A binder of this fructan hydrolase had to meet mixed chemistry on a surface built largely of strands and loops: aromatic rings to cover, carboxylates to accommodate, and backbone groups that would need new hydrogen-bond partners once water was displaced. The binder was a nanobody, numbered here sequentially rather than by an antibody scheme. All structures and interface outcomes were computed, and none was measured.

Target sequence: MYVARDKDGDLYLYKEQSVKNDNWESWQSGSDNPHDYLKLDPSLLPEVKWEDEGPTEVELVKKEKV

Starting nanobody: DVQLVESGGGLVNPGGSLRLSCAASGRTGSIGTMGWFRQAPGKEREFVVAIKRTGVTADAVSLEGRFTISRDNAKNTVYLQINSLRPEDTAVYYCASSPDNHLNFLNIEASFDYWGQGTLVTVSS

Modelled complex:
């Protein structure tokens, strides 16, 4: 999974590696499936920037309940 | 809910110009992107142009810059200026909106949730 931040500050999670579209000022999914990306709370992951050369790879980890 | 109503369609001569309008109502604070599509008789609906709330635009390369979108956020309205009209521009023009400024250009139509009824543009041959 990958995350990337658009120029307007919106943050997205992608199933596949996204690529930057400078003209639209947003990252683009590598898939034509509209369900392969999800908008995240833009306050998450403040270290992820529009200026990054590529998307940041991440993973979801299920935590054990105590 | 967002409701979209197109207007301004009609009959025009080749080489002419036309301005379409699309007024949004309902939950308009959730609109991120607005755009225009068209469907010529017997053809699939195709993307024309889109505009973000910020004013950033993208258009279909095949239209050679003859289509210009503008947006008035205070009126929740987008406009489509069509210049140098050709008979092949004859189509029903649809306004569409998305809550998201994020378009998937591999499947643009799927990015839009709300659609108007369309307005017919006829260019005489």

In the starting model, CDR1 and CDR2 gathered around the target's Trp24, while CDR3 reached from its Asp6 to its Tyr37. Each step was compared with the parent sequence, the best design up to that point.

## Step 1: positions 104, 106 and 111

Asn104Tyr + Leu106Phe + Ser111Val, all in CDR3, yielded a looser predicted binder. Asn104 had hydrogen-bonded to the backbone of target Ser31, and Leu106 had lain against the same Gly30–Asp32 loop. Aromatic rings may have crowded it, but the variant could not be placed reliably.

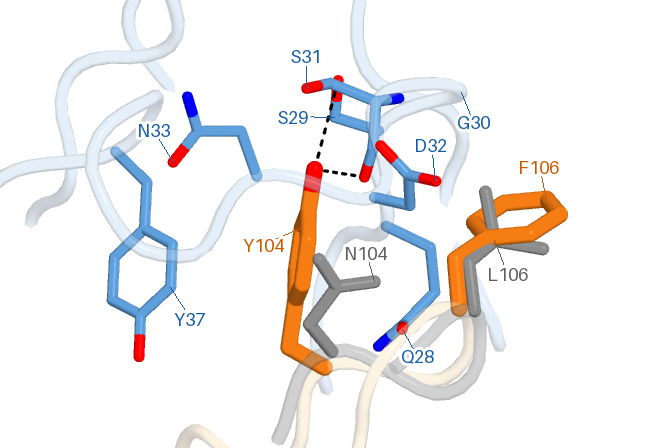
Asn104Tyr and Leu106Phe near target Gln28–Asn33, with old side chains gray, new ones orange and target residues blue. Only one of the repeated predictions is pictured each time, with dashes for its possible hydrogen bonds; the discussion ignores those that don't recur across predictions.

## Step 2: positions 107 and 111

With Asn107Asp + Ser111Thr applied, binding was expected to weaken. Asn107's packing and hydrogen bond to the backbone of target Asp32 disappeared, perhaps because like charges repelled. Thr111, like the serine, only grazed target Tyr37.

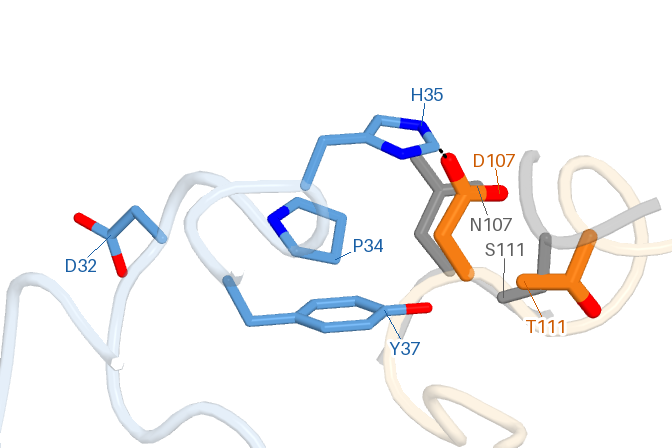
Asn107Asp and Ser111Thr near target Asp32, Pro34 and Tyr37.

## Step 3: positions 102, 103 and 106

Carrying His102Tyr + Leu103Thr + Leu106His, the binder was impaired in predicted binding. His102 had hydrogen-bonded to the target's Asp6, Tyr14 and Trp27 backbone amid a cluster of tyrosines, and Leu103 had covered its Trp24. No dependable pose emerged to show which substitution mattered.

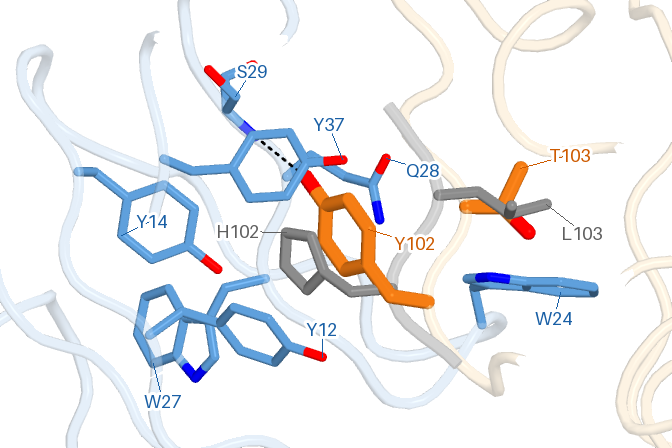
His102Tyr and Leu103Thr near target Tyr12, Tyr14 and Trp24.

## Step 4: position 106

Leu106Glu yielded a binder predicted to be about equivalent to the parent sequence and was not retained. Glutamate lay against the target's Gly30–Asp32 loop as leucine had, suggesting that this contact did not require a hydrophobic tip.

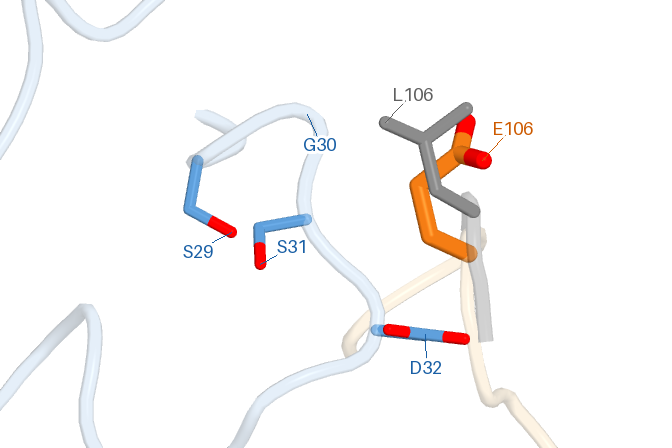
Leu106Glu beside target Ser29–Asp32.

## Step 5: positions 56 and 100

Under Val56Met + Asp100Phe, modelled binding weakened. Val56 in CDR2 had rested on target Trp24, and Asp100 in CDR3 on target Tyr12. Both replacements were larger, but an uncertain pose left the cause unresolved.

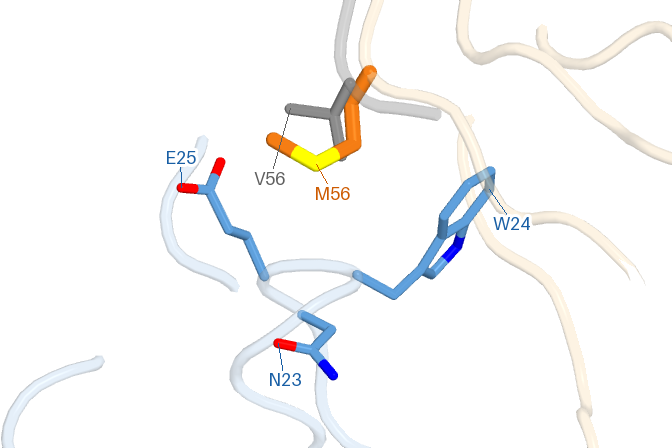
Val56Met near target Asn23, Trp24 and Glu25.

## Step 6: positions 51, 56 and 102

With Ile51Met + Val56Leu + His102Ala, the binder was impaired in computed binding. Met51 remained peripheral, and Leu56 moved from target Trp24 to Glu25. Alanine lost the histidine's hydrogen bonds and aromatic packing, while neighbouring Asn101 released target Asp8. Removing the imidazole was a plausible, though unisolated, cause.

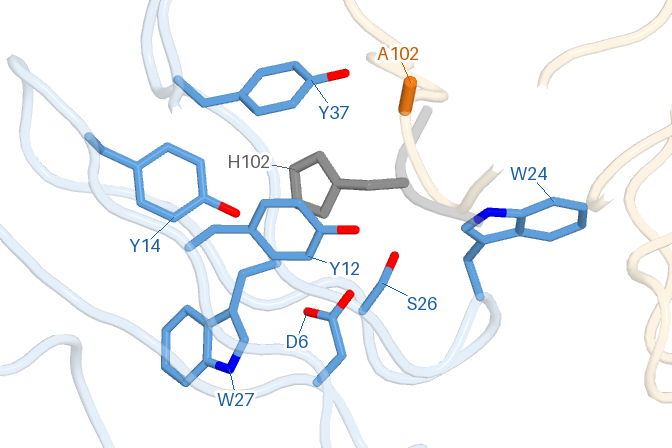
His102Ala among target Asp6, Tyr12, Tyr14 and Tyr37.

## Step 7: positions 33, 99 and 104

Thr33Val + Pro99Asp + Asn104Glu yielded a far tighter predicted binder, which became the parent sequence. Val33 in CDR1 kept the contact with target Trp24, and Asp99 made no lasting contact. The longer Glu104 exchanged a bond to target Ser31 for hydrogen bonds to the side chain and backbone of Ser29, also packing against Gln28 and Tyr37. The binder's Asp100 gained a salt bridge to target Lys39. These polar pairings probably helped, although no substitution was tested alone.

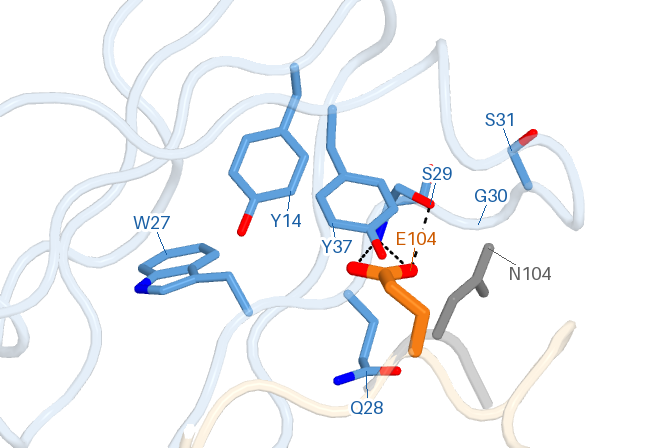
Asn104Glu near target Gln28, Ser29, Ser31 and Tyr37.

## Step 8: position 56

With Val56Thr, binding was expected to persist essentially unchanged, so valine stayed. Similarly shaped threonine preserved the packing on target Trp24 and added a hydrogen bond to Glu25, which may merely have replaced one to water.

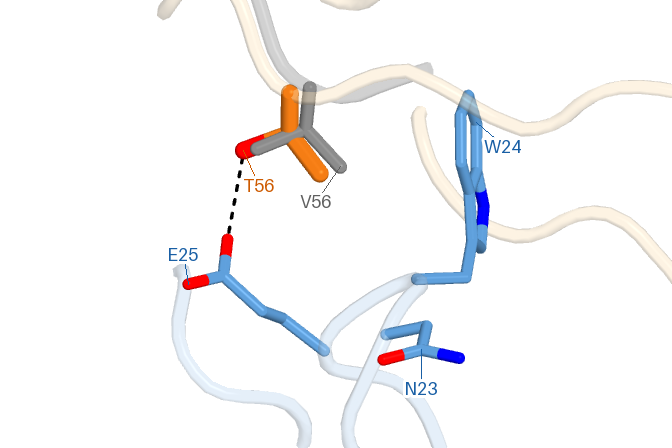
Val56Thr beside target Trp24 and Glu25.

## Step 9: positions 50, 102 and 106

Carrying Ala50Leu + His102Lys + Leu106Phe, the binder was severely impaired in predicted binding and had no trustworthy pose. Lysine could in principle pair with target Asp6, but lacked the flat ring that had packed against its tyrosines. Added bulk near the target's Trp24 or Gly30 might equally have been responsible.

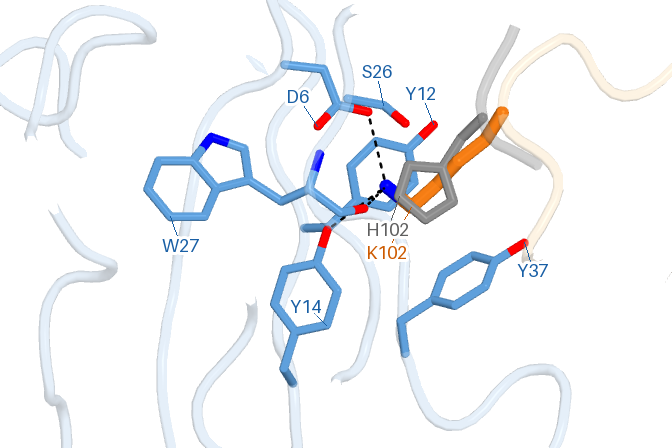
His102Lys among target Asp6, Tyr12 and Tyr37.

## Step 10: positions 52, 56 and 58

Lys52Arg + Val56Thr + Ala58Leu yielded a looser modelled binder. All three CDR2 residues still packed on target Trp24, with Arg52 adding a salt bridge to Asp8 and Thr56 a hydrogen bond to Glu25. However, the binder's Asn101 and His102 lost hydrogen bonds to target Trp24 and Trp27, respectively, possibly outweighing those gains.

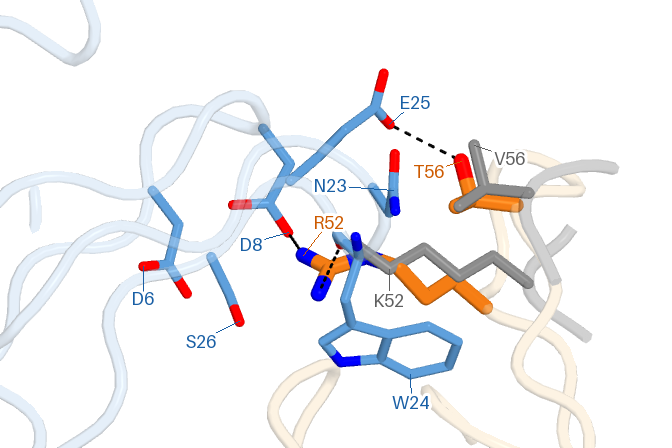
Lys52Arg and Val56Thr near target Asp8, Trp24 and Glu25.

## Step 11: position 110

When Ala110Gly was applied, predicted binding weakened sharply. Neither residue held a stable target contact, yet the pose shifted, breaking Asp100's salt bridge to target Lys39 and Asn101's bond to target Trp24. Glycine's flexibility may have unsettled CDR3.

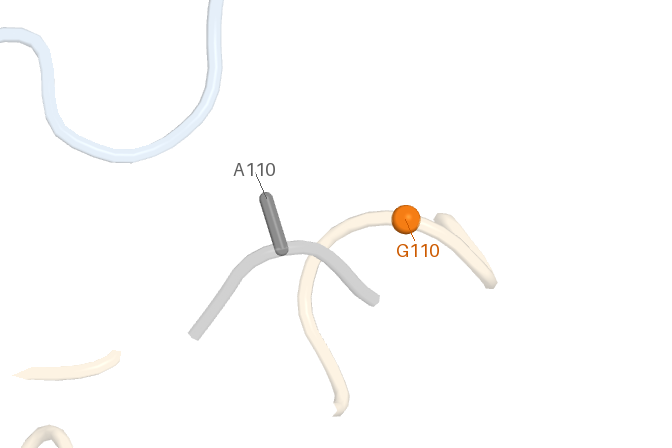
Ala110Gly, with no target residue close enough to be drawn.

## Step 12: position 52

Carrying Lys52Arg alone, the binder was impaired in computed binding. Arginine kept lysine's packing and backbone hydrogen bond at target Trp24 and reached Asp8, but the same CDR3 hydrogen bonds vanished as in step 10. In this background, the salt bridge apparently did not repay their loss.

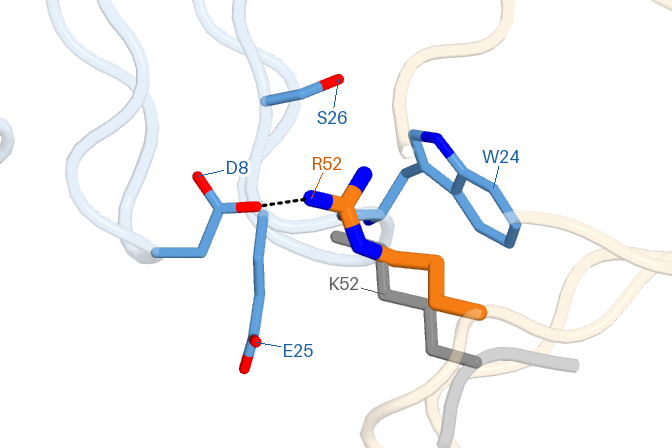
Lys52Arg near target Asp8 and Trp24.

## Step 13: positions 32 and 52

Gly32Lys + Lys52Arg yielded a tighter predicted binder and was carried forward. Arg52 now held target Trp24 without bridging to Asp8, and Asn101 kept its backbone bond, although His102 and Glu104 shed some contacts. Comparison with step 12 pointed to Gly32Lys, yet this CDR1 lysine made no persistent target contact. The contacts did not explain the gain; attraction to the acidic target or altered loop shape might have contributed.

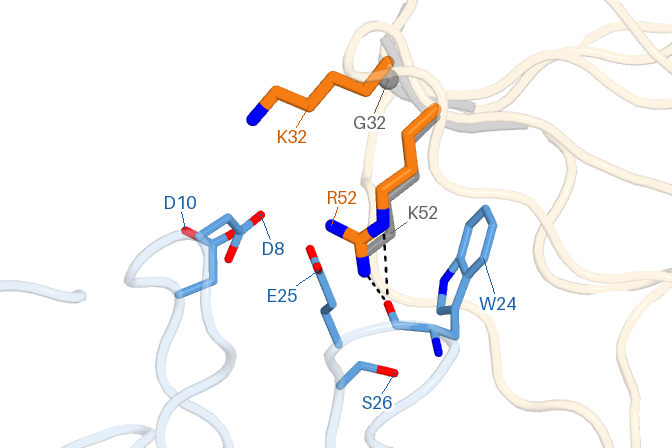
Lys52Arg and Gly32Lys with target Asp8, Asp10 and Trp24.

## Step 14: positions 101 and 104

With Asn101His + Glu104Gly, binding was expected to weaken greatly. His101 bonded to target Asp6 instead of Asp8, while His102 lost Asp6. Glycine gave up Glu104's hold on target Ser29 and Tyr37, offering only a backbone bond to Gln28. The pose shifted and the salt bridge to target Lys39 broke, suggesting that these polar contacts were interdependent.

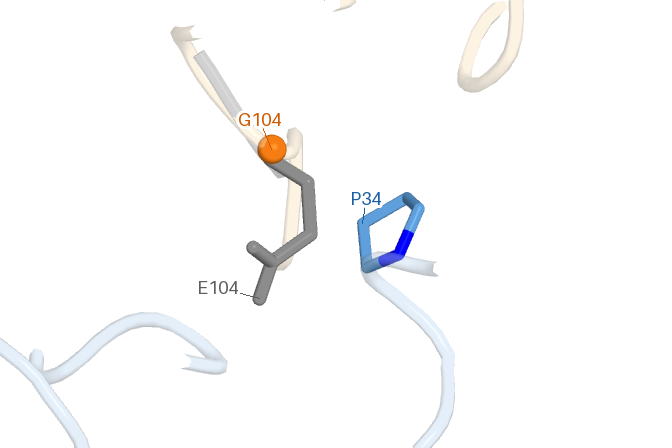
Glu104Gly with target Pro34, the old binder laid onto the new pose.

## Step 15: positions 103, 105 and 106

Carrying Leu103Trp + Phe105Ile + Leu106Phe, the binder was heavily impaired in modelled binding. Leu103 and Phe105 had packed on target Trp24 while their backbones hydrogen-bonded to Gln28. Reshaping this segment may have spoiled both interactions, though no credible pose was obtained.

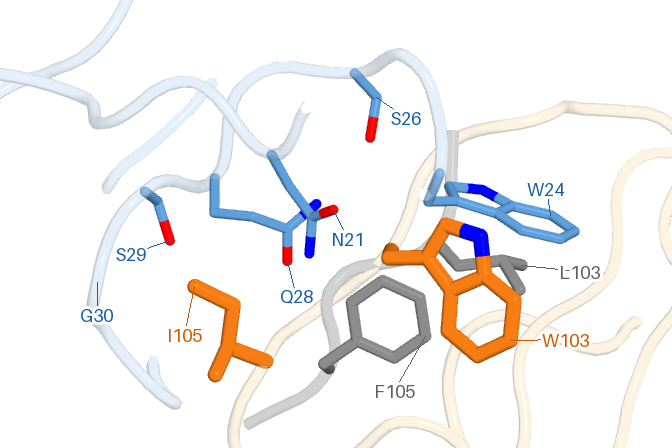
Phe105Ile and Leu103Trp near target Trp24 and Gln28, the variant laid onto the earlier design's pose.

## Step 16: positions 52, 56 and 107

Arg52Asn + Val56Leu + Asn107Val yielded a far looser predicted binder, with an indeterminate pose. Asparagine was perhaps too short to hold target Trp24 as arginine had, and valine lacked a side-chain group to hydrogen-bond with target Asp32. Leu56 might also have disturbed the packing.

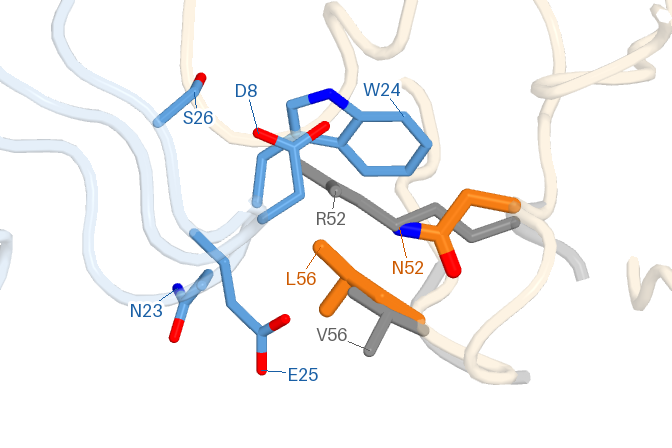
Val56Leu and Arg52Asn near target Trp24 and Glu25, the variant laid onto the earlier design's pose.

## Step 17: position 58

When Ala58Leu was applied, predicted binding strengthened, and the substitution was kept. Leucine probably covered more of target Trp24 than alanine had, and the binder's Phe105 gained contact with target Asn21, although Asn107 released target Asp32. Its presence in step 10 showed how a combination could conceal a useful substitution.

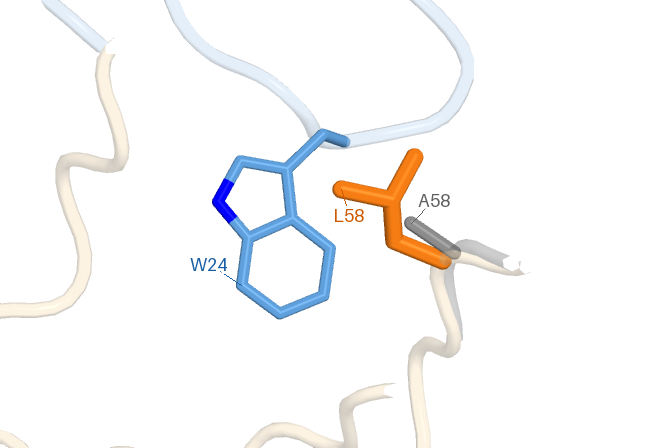
Ala58Leu beside target Trp24.

## The resulting interface

The best design carried Gly32Lys + Thr33Val + Lys52Arg + Ala58Leu + Pro99Asp + Asn104Glu. It had a confidently modelled interface and was predicted to bind far better than the starting nanobody.

Final sequence: DVQLVESGGGLVNPGGSLRLSCAASGRTGSIKVMGWFRQAPGKEREFVVAIRRTGVTLDAVSLEGRFTISRDNAKNTVYLQINSLRPEDTAVYYCASSDDNHLEFLNIEASFDYWGQGTLVTVSS

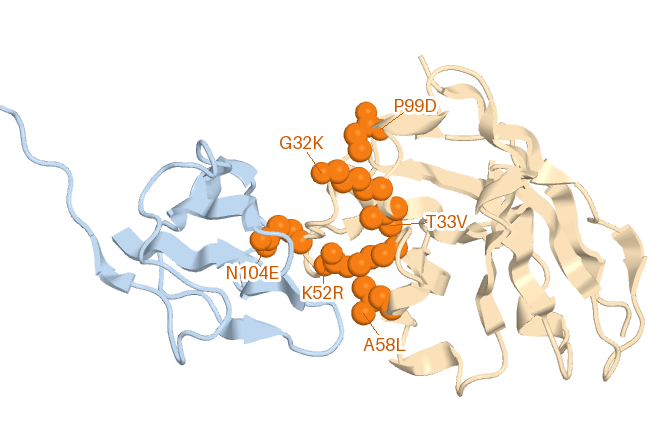
The whole final complex, with the target pale blue, the binder pale orange and side chains differing from the start as orange spheres.

The predictions favored enclosing target Trp24 with the binder's Val33, Val56, Leu58, Leu103 and Phe105, together with a long, basic side chain at 52 that also bonded to the target backbone. Arginine there was favored only alongside Lys32. In CDR3, they favored specific polar partners: Asp100 for target Lys39, Asn101 for Asp8, His102 for Asp6 and Glu104 for Ser29, with the backbones of 103 and 105 bonded to target Gln28.

Position 56 tolerated threonine and position 106 glutamate. The predictions disfavored glycine at 110 and, less certainly because substitutions came together, replacing His102, removing the side chain at 104 or placing rings at 106. An added hydrogen bond or salt bridge did not by itself improve predicted binding, particularly when existing CDR3 bonds were lost.